# Shaping a minibinder for a Nitrososphaerota RNA-binding protein

The starting design is a 73-residue minibinder that lays two helices against a helical face of its target, an RNA-binding protein from Nitrososphaerota (possibly a single domain of it). All structures and binding changes here are computed, not measured.

Target: MSFTNVHSSLDEINGELRNVEERRETLIKNTRDVIILCSKSIVALHNNEIDEARNKISQATVMLDKFREYAKADLHKYIAVAEQELVEAYMLKSIVEESSLPSKKELNVVGSSYLTGLLDCIGEVKRMVYDKMRVGKAGDATKLFAIMQDLYSIVYPFSVYDNLIPGLRRKLDVSKMLIEDVRAVITEETRRAIMIDAVDNLQKNFLNKH

Starting design: NSELKREIEFLIRMAREDLRYARERYERLFAHVQHGPPDDDDLDALENSRSNVRFYDEQLRKLKRMLRILEAE

In silico complex, binder last:
């Protein structure tokens, strides 16, 4: 029994599998680096280090563009998280800069990455709301809270596509919970301030009579 | 002085409502923390809700003391 045709087929299969594995390894390594750059940019944005954030986002964009061709159609799942993080970083940067939010086309990402990145950005905006409240900038906090609500409302109709975008409904549920948490904190801070002022004024009147 | 008494009574009602809300929020957050791994935001929210419970309880005690003094006159 000759196995010549089997051996030649196995050699061809080995070459094909080696190519896929090499591309996969390249994508995993470079995707992790993109995610780290996006995370560092988000930290920089929270610290008002805008130039640092812009530099990190630019590096992440260039890197992702370079290795995106390695994903082709068969390995795109290995860059989806990097795209999601890139969307999140760009959206937060635009919010901090008070500039227009970029389009999906401008970011060169797929629709699912755009939607999930928008929702993840809501969590970063929540952190900004709390930071503004801590320094007494209630007007800024309210403005950022409105952005959280607007982002949620715009994405919510896409909940009908949850079976096409795994995890979308879960992210929407988390986003709603974050919005309710911020609403509660803003309400509580307002009510607390009103009570402080009312009791202070009452104590002055009470001491004047007693 | 009847105006002062009415103001104190109004603020007592407000503080009771706010205390009830703060306790309910604390209980919801505490249950959430007990049933899943909490993140740092969850723990911060729980601490803040606990602080609000203590705050309104203190205000309520102040107001009730003032009302008792006023009613003894």
């Amino acid at each position: 029994m000759s196995f010549t045709n089997v051996h030649s087929s196995l050699d061809e299969i080995n070459g094909e599998l080696r190519n896929v594995e090499e591309r996969r390894e390249t994508l995993i390594k470079n995707t992790r680096d993109v995610i780290i750059l996006c995370s560092k940019s988000i930290v920089a944005l929270h610290n008002n280090e805008i130039d640092e954030a812009r530099n990190k986002i630019s590096q992440a964009t260039v890197m992702l563009d370079k290795f995106r061709e390695y994903a082709k159609a068969d390995l795109h799942k290995y860059i989806a998280v990097a795209e999601q993080e890139l969307v999140e970083a760009y959206m937060l940067k635009s919010i901090v800069e008070e500039s227009s939010l970029p389009s999906k086309k401008e970011l060169n990402v797929v629709g699912s990455s755009y939607l999930t990145g928008l929702l993840d950005c809501i969590g970063e905006v929540k952190r900004m709301v709390y930071d503004k409240m801590r320094v007494g900038k209630a007007g800024d906090a309210t403005k950022l809270f409105a952005i959280m609500q607007d982002l949620y409302s715009i994405v919510y109709p896409f909940s009908v596509y949850d079976n096409l975008i795994p995890g979308l409904r879960r992210k929407l549920d988390v986003s709603k919970m974050l919005i309710e948490d911020v609403r509660a904190v803003i309400t509580e801070e307002t009510r607390r301030a009103i009570m402080i002022d009312a009791v202070d004024n009452l104590q002055k009147n009470f001491l004047n009579k007693h | 002085n009847s105006e002062l008494k009415r103001e104190i009574e109004f603020l007592i009602r407000m503080a009771r409502e706010d205390l009830r809300y703060a306790r309910e929020r604390y209980e919801r957050l505490f249950a959430h923390v007990q049933h899943g791994p909490p993140d740092d935001d969850d723990l911060d929210a729980l601490e803040n809700s606990r602080s609000n419970v203590r705050f309104y309880d203190e205000q309520l005690r102040k107001l009730k003391r003032m009302l008792r003094i006023l009613e003894a006159e």

Residues numbered up to 73 below are the binder's, and higher numbers are the target's. Leu4, Ile8, Leu11 and Ala15 of the first helix, with Phe55, Tyr56, Met66 and Ile69 of the second, cover a hydrophobic strip running from the target's Met195 to Phe206. Salt bridges join Asp18 to Arg191, Arg25 to Glu188 and Asp41 to Lys126. Each mutant is made from the running best and compared with it.

## 1. Tyr56→Trp

May I ask whether Tyr56→Trp is bad news for predicted binding? No, it's good news, and this mutant becomes the running best.

Tyr56, on the second helix, touches Met195 and hydrogen-bonds to the backbone of Arg192. Tryptophan gives up that bond but rests against Arg191, Arg192 and Met195, while Leu11 and Met14 also reach Met195. The broader ring probably suits the long hydrocarbon stems of these target side chains.

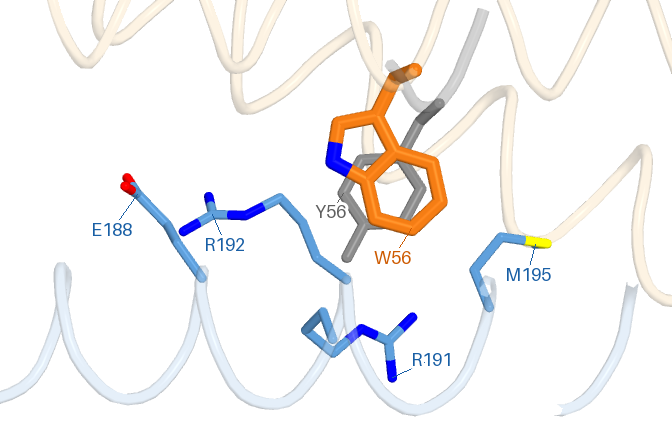
Tyr56→Trp near Glu188, Arg191, Arg192 and Met195, with the old side chain gray, the new one orange and target residues blue. Only one of the repeated predictions is pictured each time, with dashes for its possible hydrogen bonds; the description keeps to bonds found in a majority of the models.

## 2. Leu29→Asp/Asn52→Ser

Does Leu29→Asp/Asn52→Ser do anything to binding at all? Yes, it is predicted to weaken it, so neither substitution stays.

Position 29 has no lasting target contact in either form. On the second helix, Asn52 touches and hydrogen-bonds to Arg192, whereas the shorter serine bonds to Glu188, and Arg25 loses its salt bridge there. This rearrangement may be the cost, though Asp29 could also unsettle the binder's first helix.

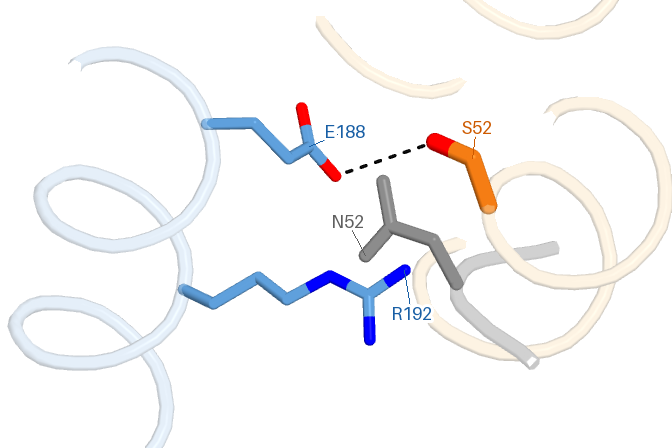
Asn52→Ser beside the target's Glu188 and Arg192.

## 3. Phe55→Leu/Leu70→Ile

I'm tempted to drop Phe55→Leu/Leu70→Ile from the panel. Would I miss a better binder? No, drop it; predicted binding declines.

Phe55 spans Arg192, Met195 and Ile196, but leucine reaches only Arg192. Near the end of the same helix, Ile70 settles against Phe206, which Leu70 only grazes. Lost hydrophobic cover at 55 is the likelier cause, although the pair isn't separated.

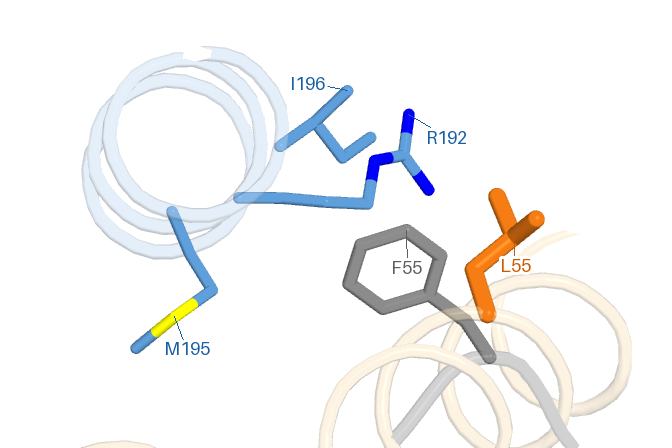
Phe55→Leu with the target's Arg192, Met195 and Ile196.

## 4. Asn48→Phe/Asp57→Gln

Is Asn48→Phe/Asp57→Gln bad news for the binder? No, predicted binding improves greatly, and both substitutions enter the running best.

Asn48, on the second helix, has no regular partner on the target. Phenylalanine nestles among Tyr130, Met133, Arg134 and Val185, and Asp41 gains a salt bridge to Arg127. Position 57 stays clear of the target. Filling a largely hydrophobic patch plausibly explains the gain, but a contribution from Gln57 can't be excluded.

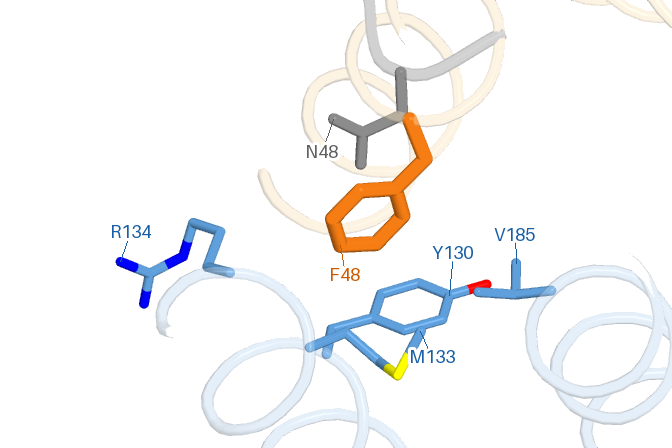
Asn48→Phe among the target's Tyr130, Met133, Arg134 and Val185.

## 5. Glu73→Ala

Does Glu73→Ala change anything? Not really; it's neutral in the prediction, and Glu73 remains.

The binder's last residue touches and hydrogen-bonds to His210, which alanine merely brushes. Both sit in loops at the ends of their chains, where a mobile, water-exposed bond is probably worth little.

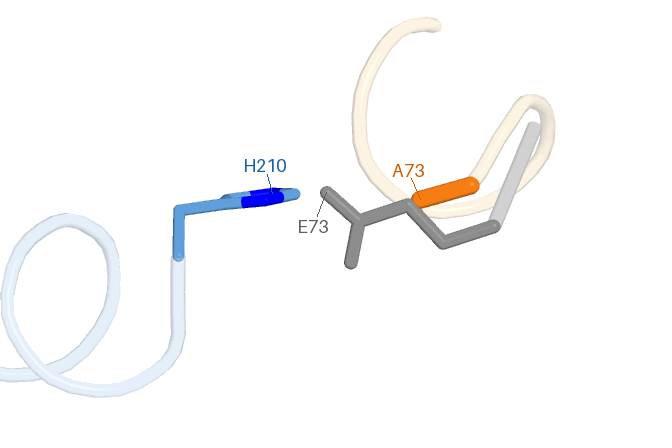
Glu73→Ala next to the target's His210.

## 6. Asn52→Gly

Would skipping Asn52→Gly mean missing a better binder? No, skip it; computed binding falls.

Asn52 here leans on Glu188 and hydrogen-bonds to Arg192, and glycine scarcely reaches either. Phe48 picks up contacts with both, but the salt bridges from Arg25 to Glu188 and Asp41 to Arg127 disappear. The asparagine seems to help organize this polar area, and glycine also tends to loosen helices.

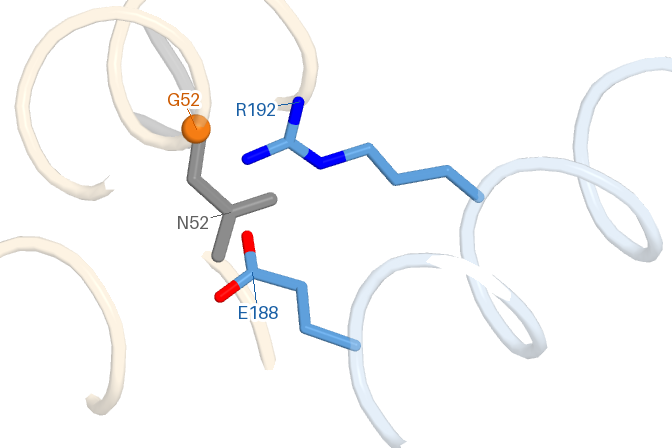
Asn52→Gly beside the target's Glu188 and Arg192.

## 7. Phe55→Asp

If you don't mind my asking, is Phe55→Asp bad news? Yes, very bad: predicted binding drops sharply, and Phe55 stays.

Aspartate forms a salt bridge with Arg192 but abandons Met195 and Ile196. A charge pair apparently can't repay the loss of a ring over that greasy surface. As a lone substitution, this shows that position 55 matters in its own right.

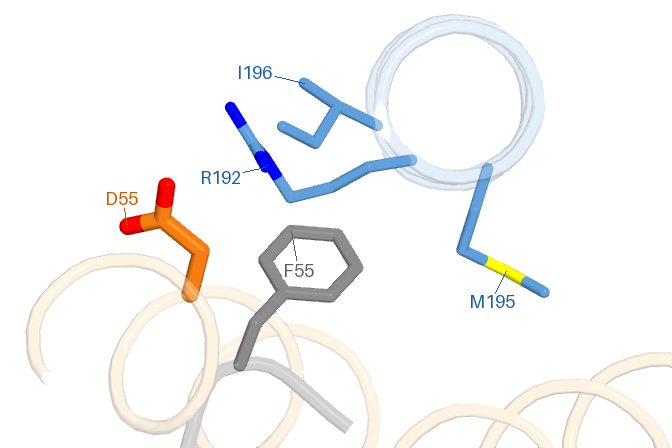
Phe55→Asp with the target's Arg192, Met195 and Ile196.

## 8. Leu4→Met

Does Leu4→Met have any effect on binding? Yes, the modelled binding weakens, so leucine is retained.

Early in the first helix, Leu4 lies against Leu202 and Phe206. Methionine keeps Phe206 but trades Leu202 for Asn205 and Lys209. A flexible chain among polar neighbours may be a poorer fit than a branched one on the hydrophobic strip.

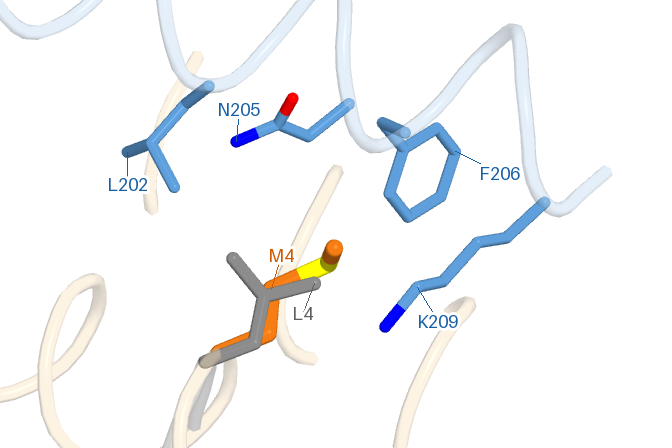
Leu4→Met near the target's Leu202, Asn205, Phe206 and Lys209.

## 9. Leu11→Asn/Asp44→Ser

Suppose I leave out Leu11→Asn/Asp44→Ser. Do I lose a better binder? No, leave it out; it is predicted to bind far worse.

Leu11 covers Met195 and Ala198, while asparagine touches Leu202 instead, putting a polar amide on hydrophobic ground. On the second helix, Asp44 pairs with Arg127 despite the nearby negative Asp131. Serine hydrogen-bonds to Arg134, and both Asp44's and Asp41's salt bridges to Arg127 vanish. Either substitution could account for the damage.

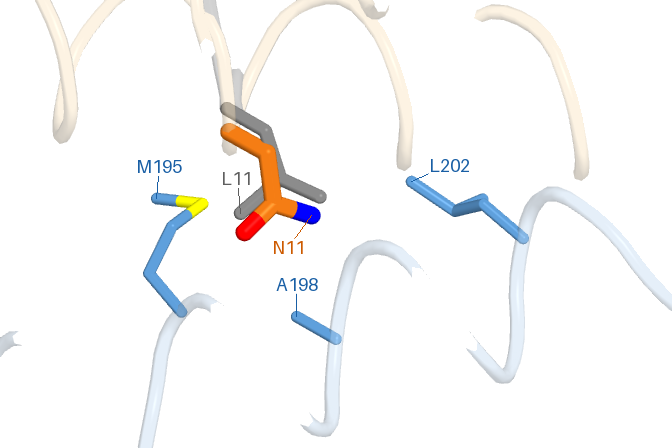
Leu11→Asn near the target's Met195, Ala198 and Leu202.

## 10. Ala45→Glu

Might Ala45→Glu be bad news for binding? No, the prediction brings good news, and Glu45 joins the running best.

Ala45, on the second helix, hardly meets Tyr130. Glutamate is long enough to lie against it, hydrogen-bond to it and form a salt bridge with Lys126. These gains appear to outweigh having the like-charged Asp181 close by.

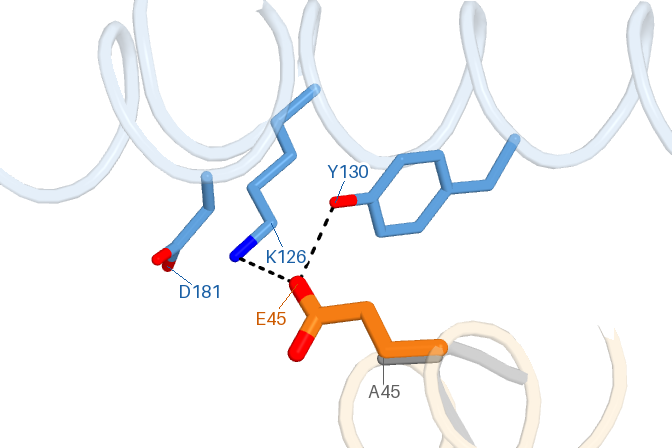
Ala45→Glu with the target's Lys126, Tyr130 and Asp181.

## 11. Glu7→Asp/Phe55→Asn

Does Glu7→Asp/Phe55→Asn do anything to binding? Yes, it weakens predicted binding severely, and the pair is set aside.

Shortening Glu7, on the first helix, nearly removes its contact with Leu202. Asn55 keeps Arg192 but loses Met195 and Ile196, as leucine and aspartate do. That recurring loss points toward position 55, though Asp7 may add to it.

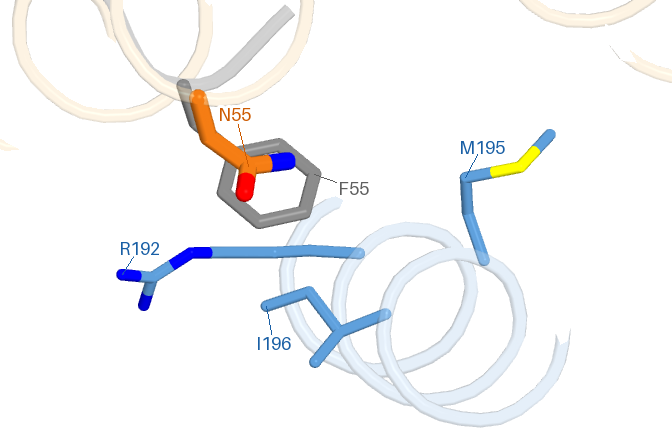
Phe55→Asn with the target's Arg192, Met195 and Ile196.

## 12. Phe48→Met/Trp56→Asp

I'm inclined to cut Phe48→Met/Trp56→Asp. Would a better binder go with it? No, cut it; computed binding is much poorer.

Met48 holds on to Tyr130 alone, releasing Met133, Arg134 and Val185. Asp56 swaps tryptophan's broad contact with Arg191, Arg192 and Met195 for a salt bridge to Arg192. Both rings probably matter, but their shares can't be told apart here.

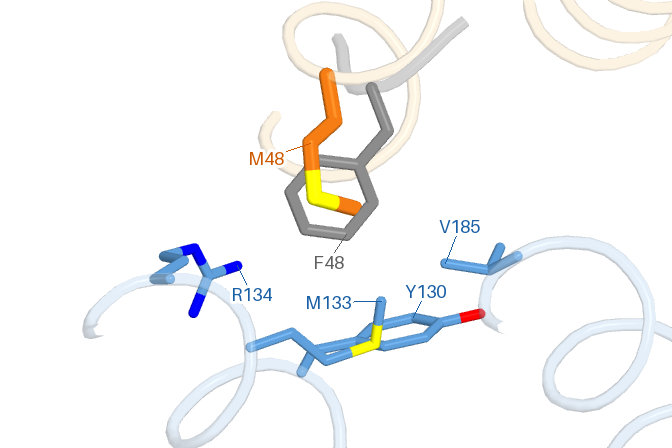
Phe48→Met among the target's Tyr130, Met133, Arg134 and Val185.

## 13. Gln59→Leu

Could Gln59→Leu be bad news? No, it is predicted to be neither good nor bad, so Gln59 stays.

Both side chains touch Met195 from the second helix. With leucine, Phe55 loses its contact with Met195 while Lys62 gains a hydrogen bond to Gln203. The shifts may simply cancel, leaving no reward for the greasier residue.

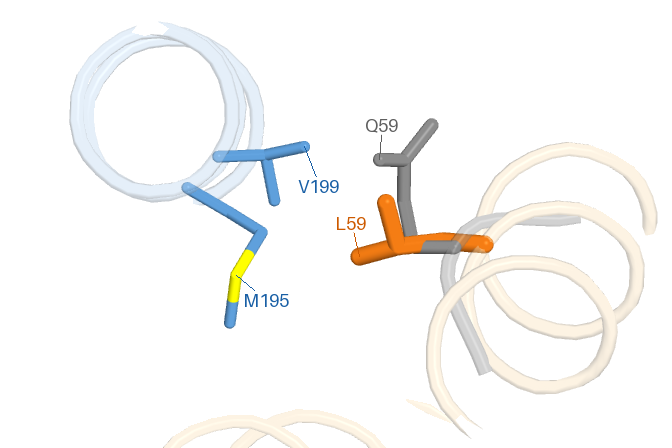
Gln59→Leu near the target's Met195 and Val199.

## 14. Arg25→Met/Asn52→Asp

Does Arg25→Met/Asn52→Asp affect binding at all? Yes, it is expected to weaken it, and neither is carried forward.

Met25, on the first helix, loses arginine's salt bridge to Glu188 and finds no replacement. Asp52 gains a salt bridge to Arg192 but sits against the negative Glu188. Together they remove a positive charge and add a negative one beside that glutamate, a plausible cause of the decline.

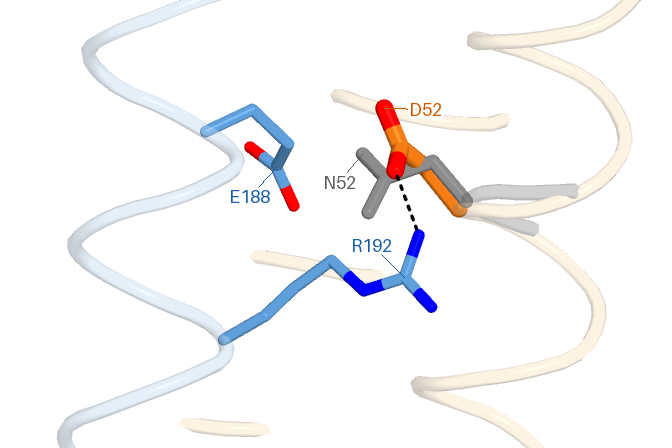
Asn52→Asp beside the target's Glu188 and Arg192.

## 15. Met66→Ala

Would passing over Met66→Ala cost me a better binder? No, it is predicted to bind about the same, and Met66 remains.

Late in the second helix, Met66 touches Leu202, Gln203 and Phe206, whereas alanine keeps only Phe206. Ile8 gains contact with Phe206 and Leu63 with Met195, which may compensate, but the contacts don't fully explain the tolerance.

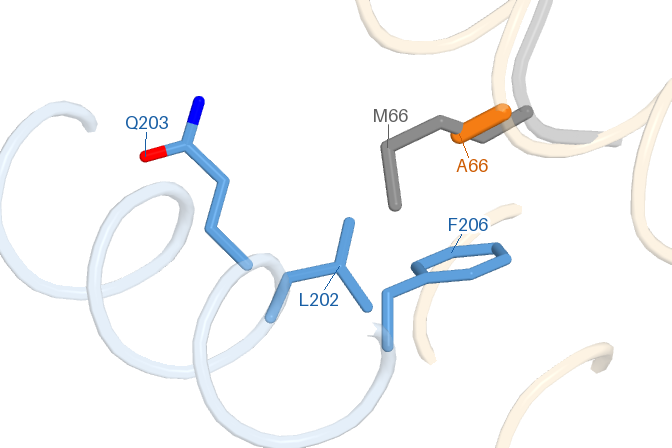
Met66→Ala near the target's Leu202, Gln203 and Phe206.

## The best design and what the target wants

The best design overall is mutant 10, carrying Ala45→Glu/Asn48→Phe/Tyr56→Trp/Asp57→Gln. It is predicted to bind far better than the start, with a confidently modelled interface.

Final design: NSELKREIEFLIRMAREDLRYARERYERLFAHVQHGPPDDDDLDELEFSRSNVRFWQEQLRKLKRMLRILEAE

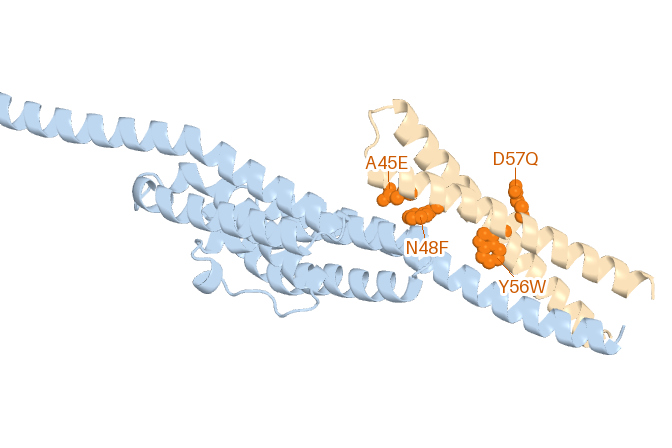
The final complex, with the target pale blue, the binder pale orange and side chains that differ from the start as orange spheres.

The predictions favor large aromatic side chains along the binder's second helix: Phe48 in the patch around Tyr130 and Val185, Phe55 over Met195 and Ile196, and Trp56 against Arg191, Arg192 and Met195. On the first helix, they favor leucine at 4 and probably at 11, facing the hydrophobic strip.

Around these, they favor an acidic Glu45 reaching Lys126 and Tyr130, and a neutral Asn52 between Glu188 and Arg192. Keeping Asp44 near Arg127 and Arg25 near Glu188 also looks prudent, though each is changed only as part of a pair. Positions 59, 66 and 73 tolerate the substitutions tried.

The predictions argue against shrinking the aromatic residues, placing polar groups on the hydrophobic strip, or giving up a ring's broad contact for a salt bridge to Arg192.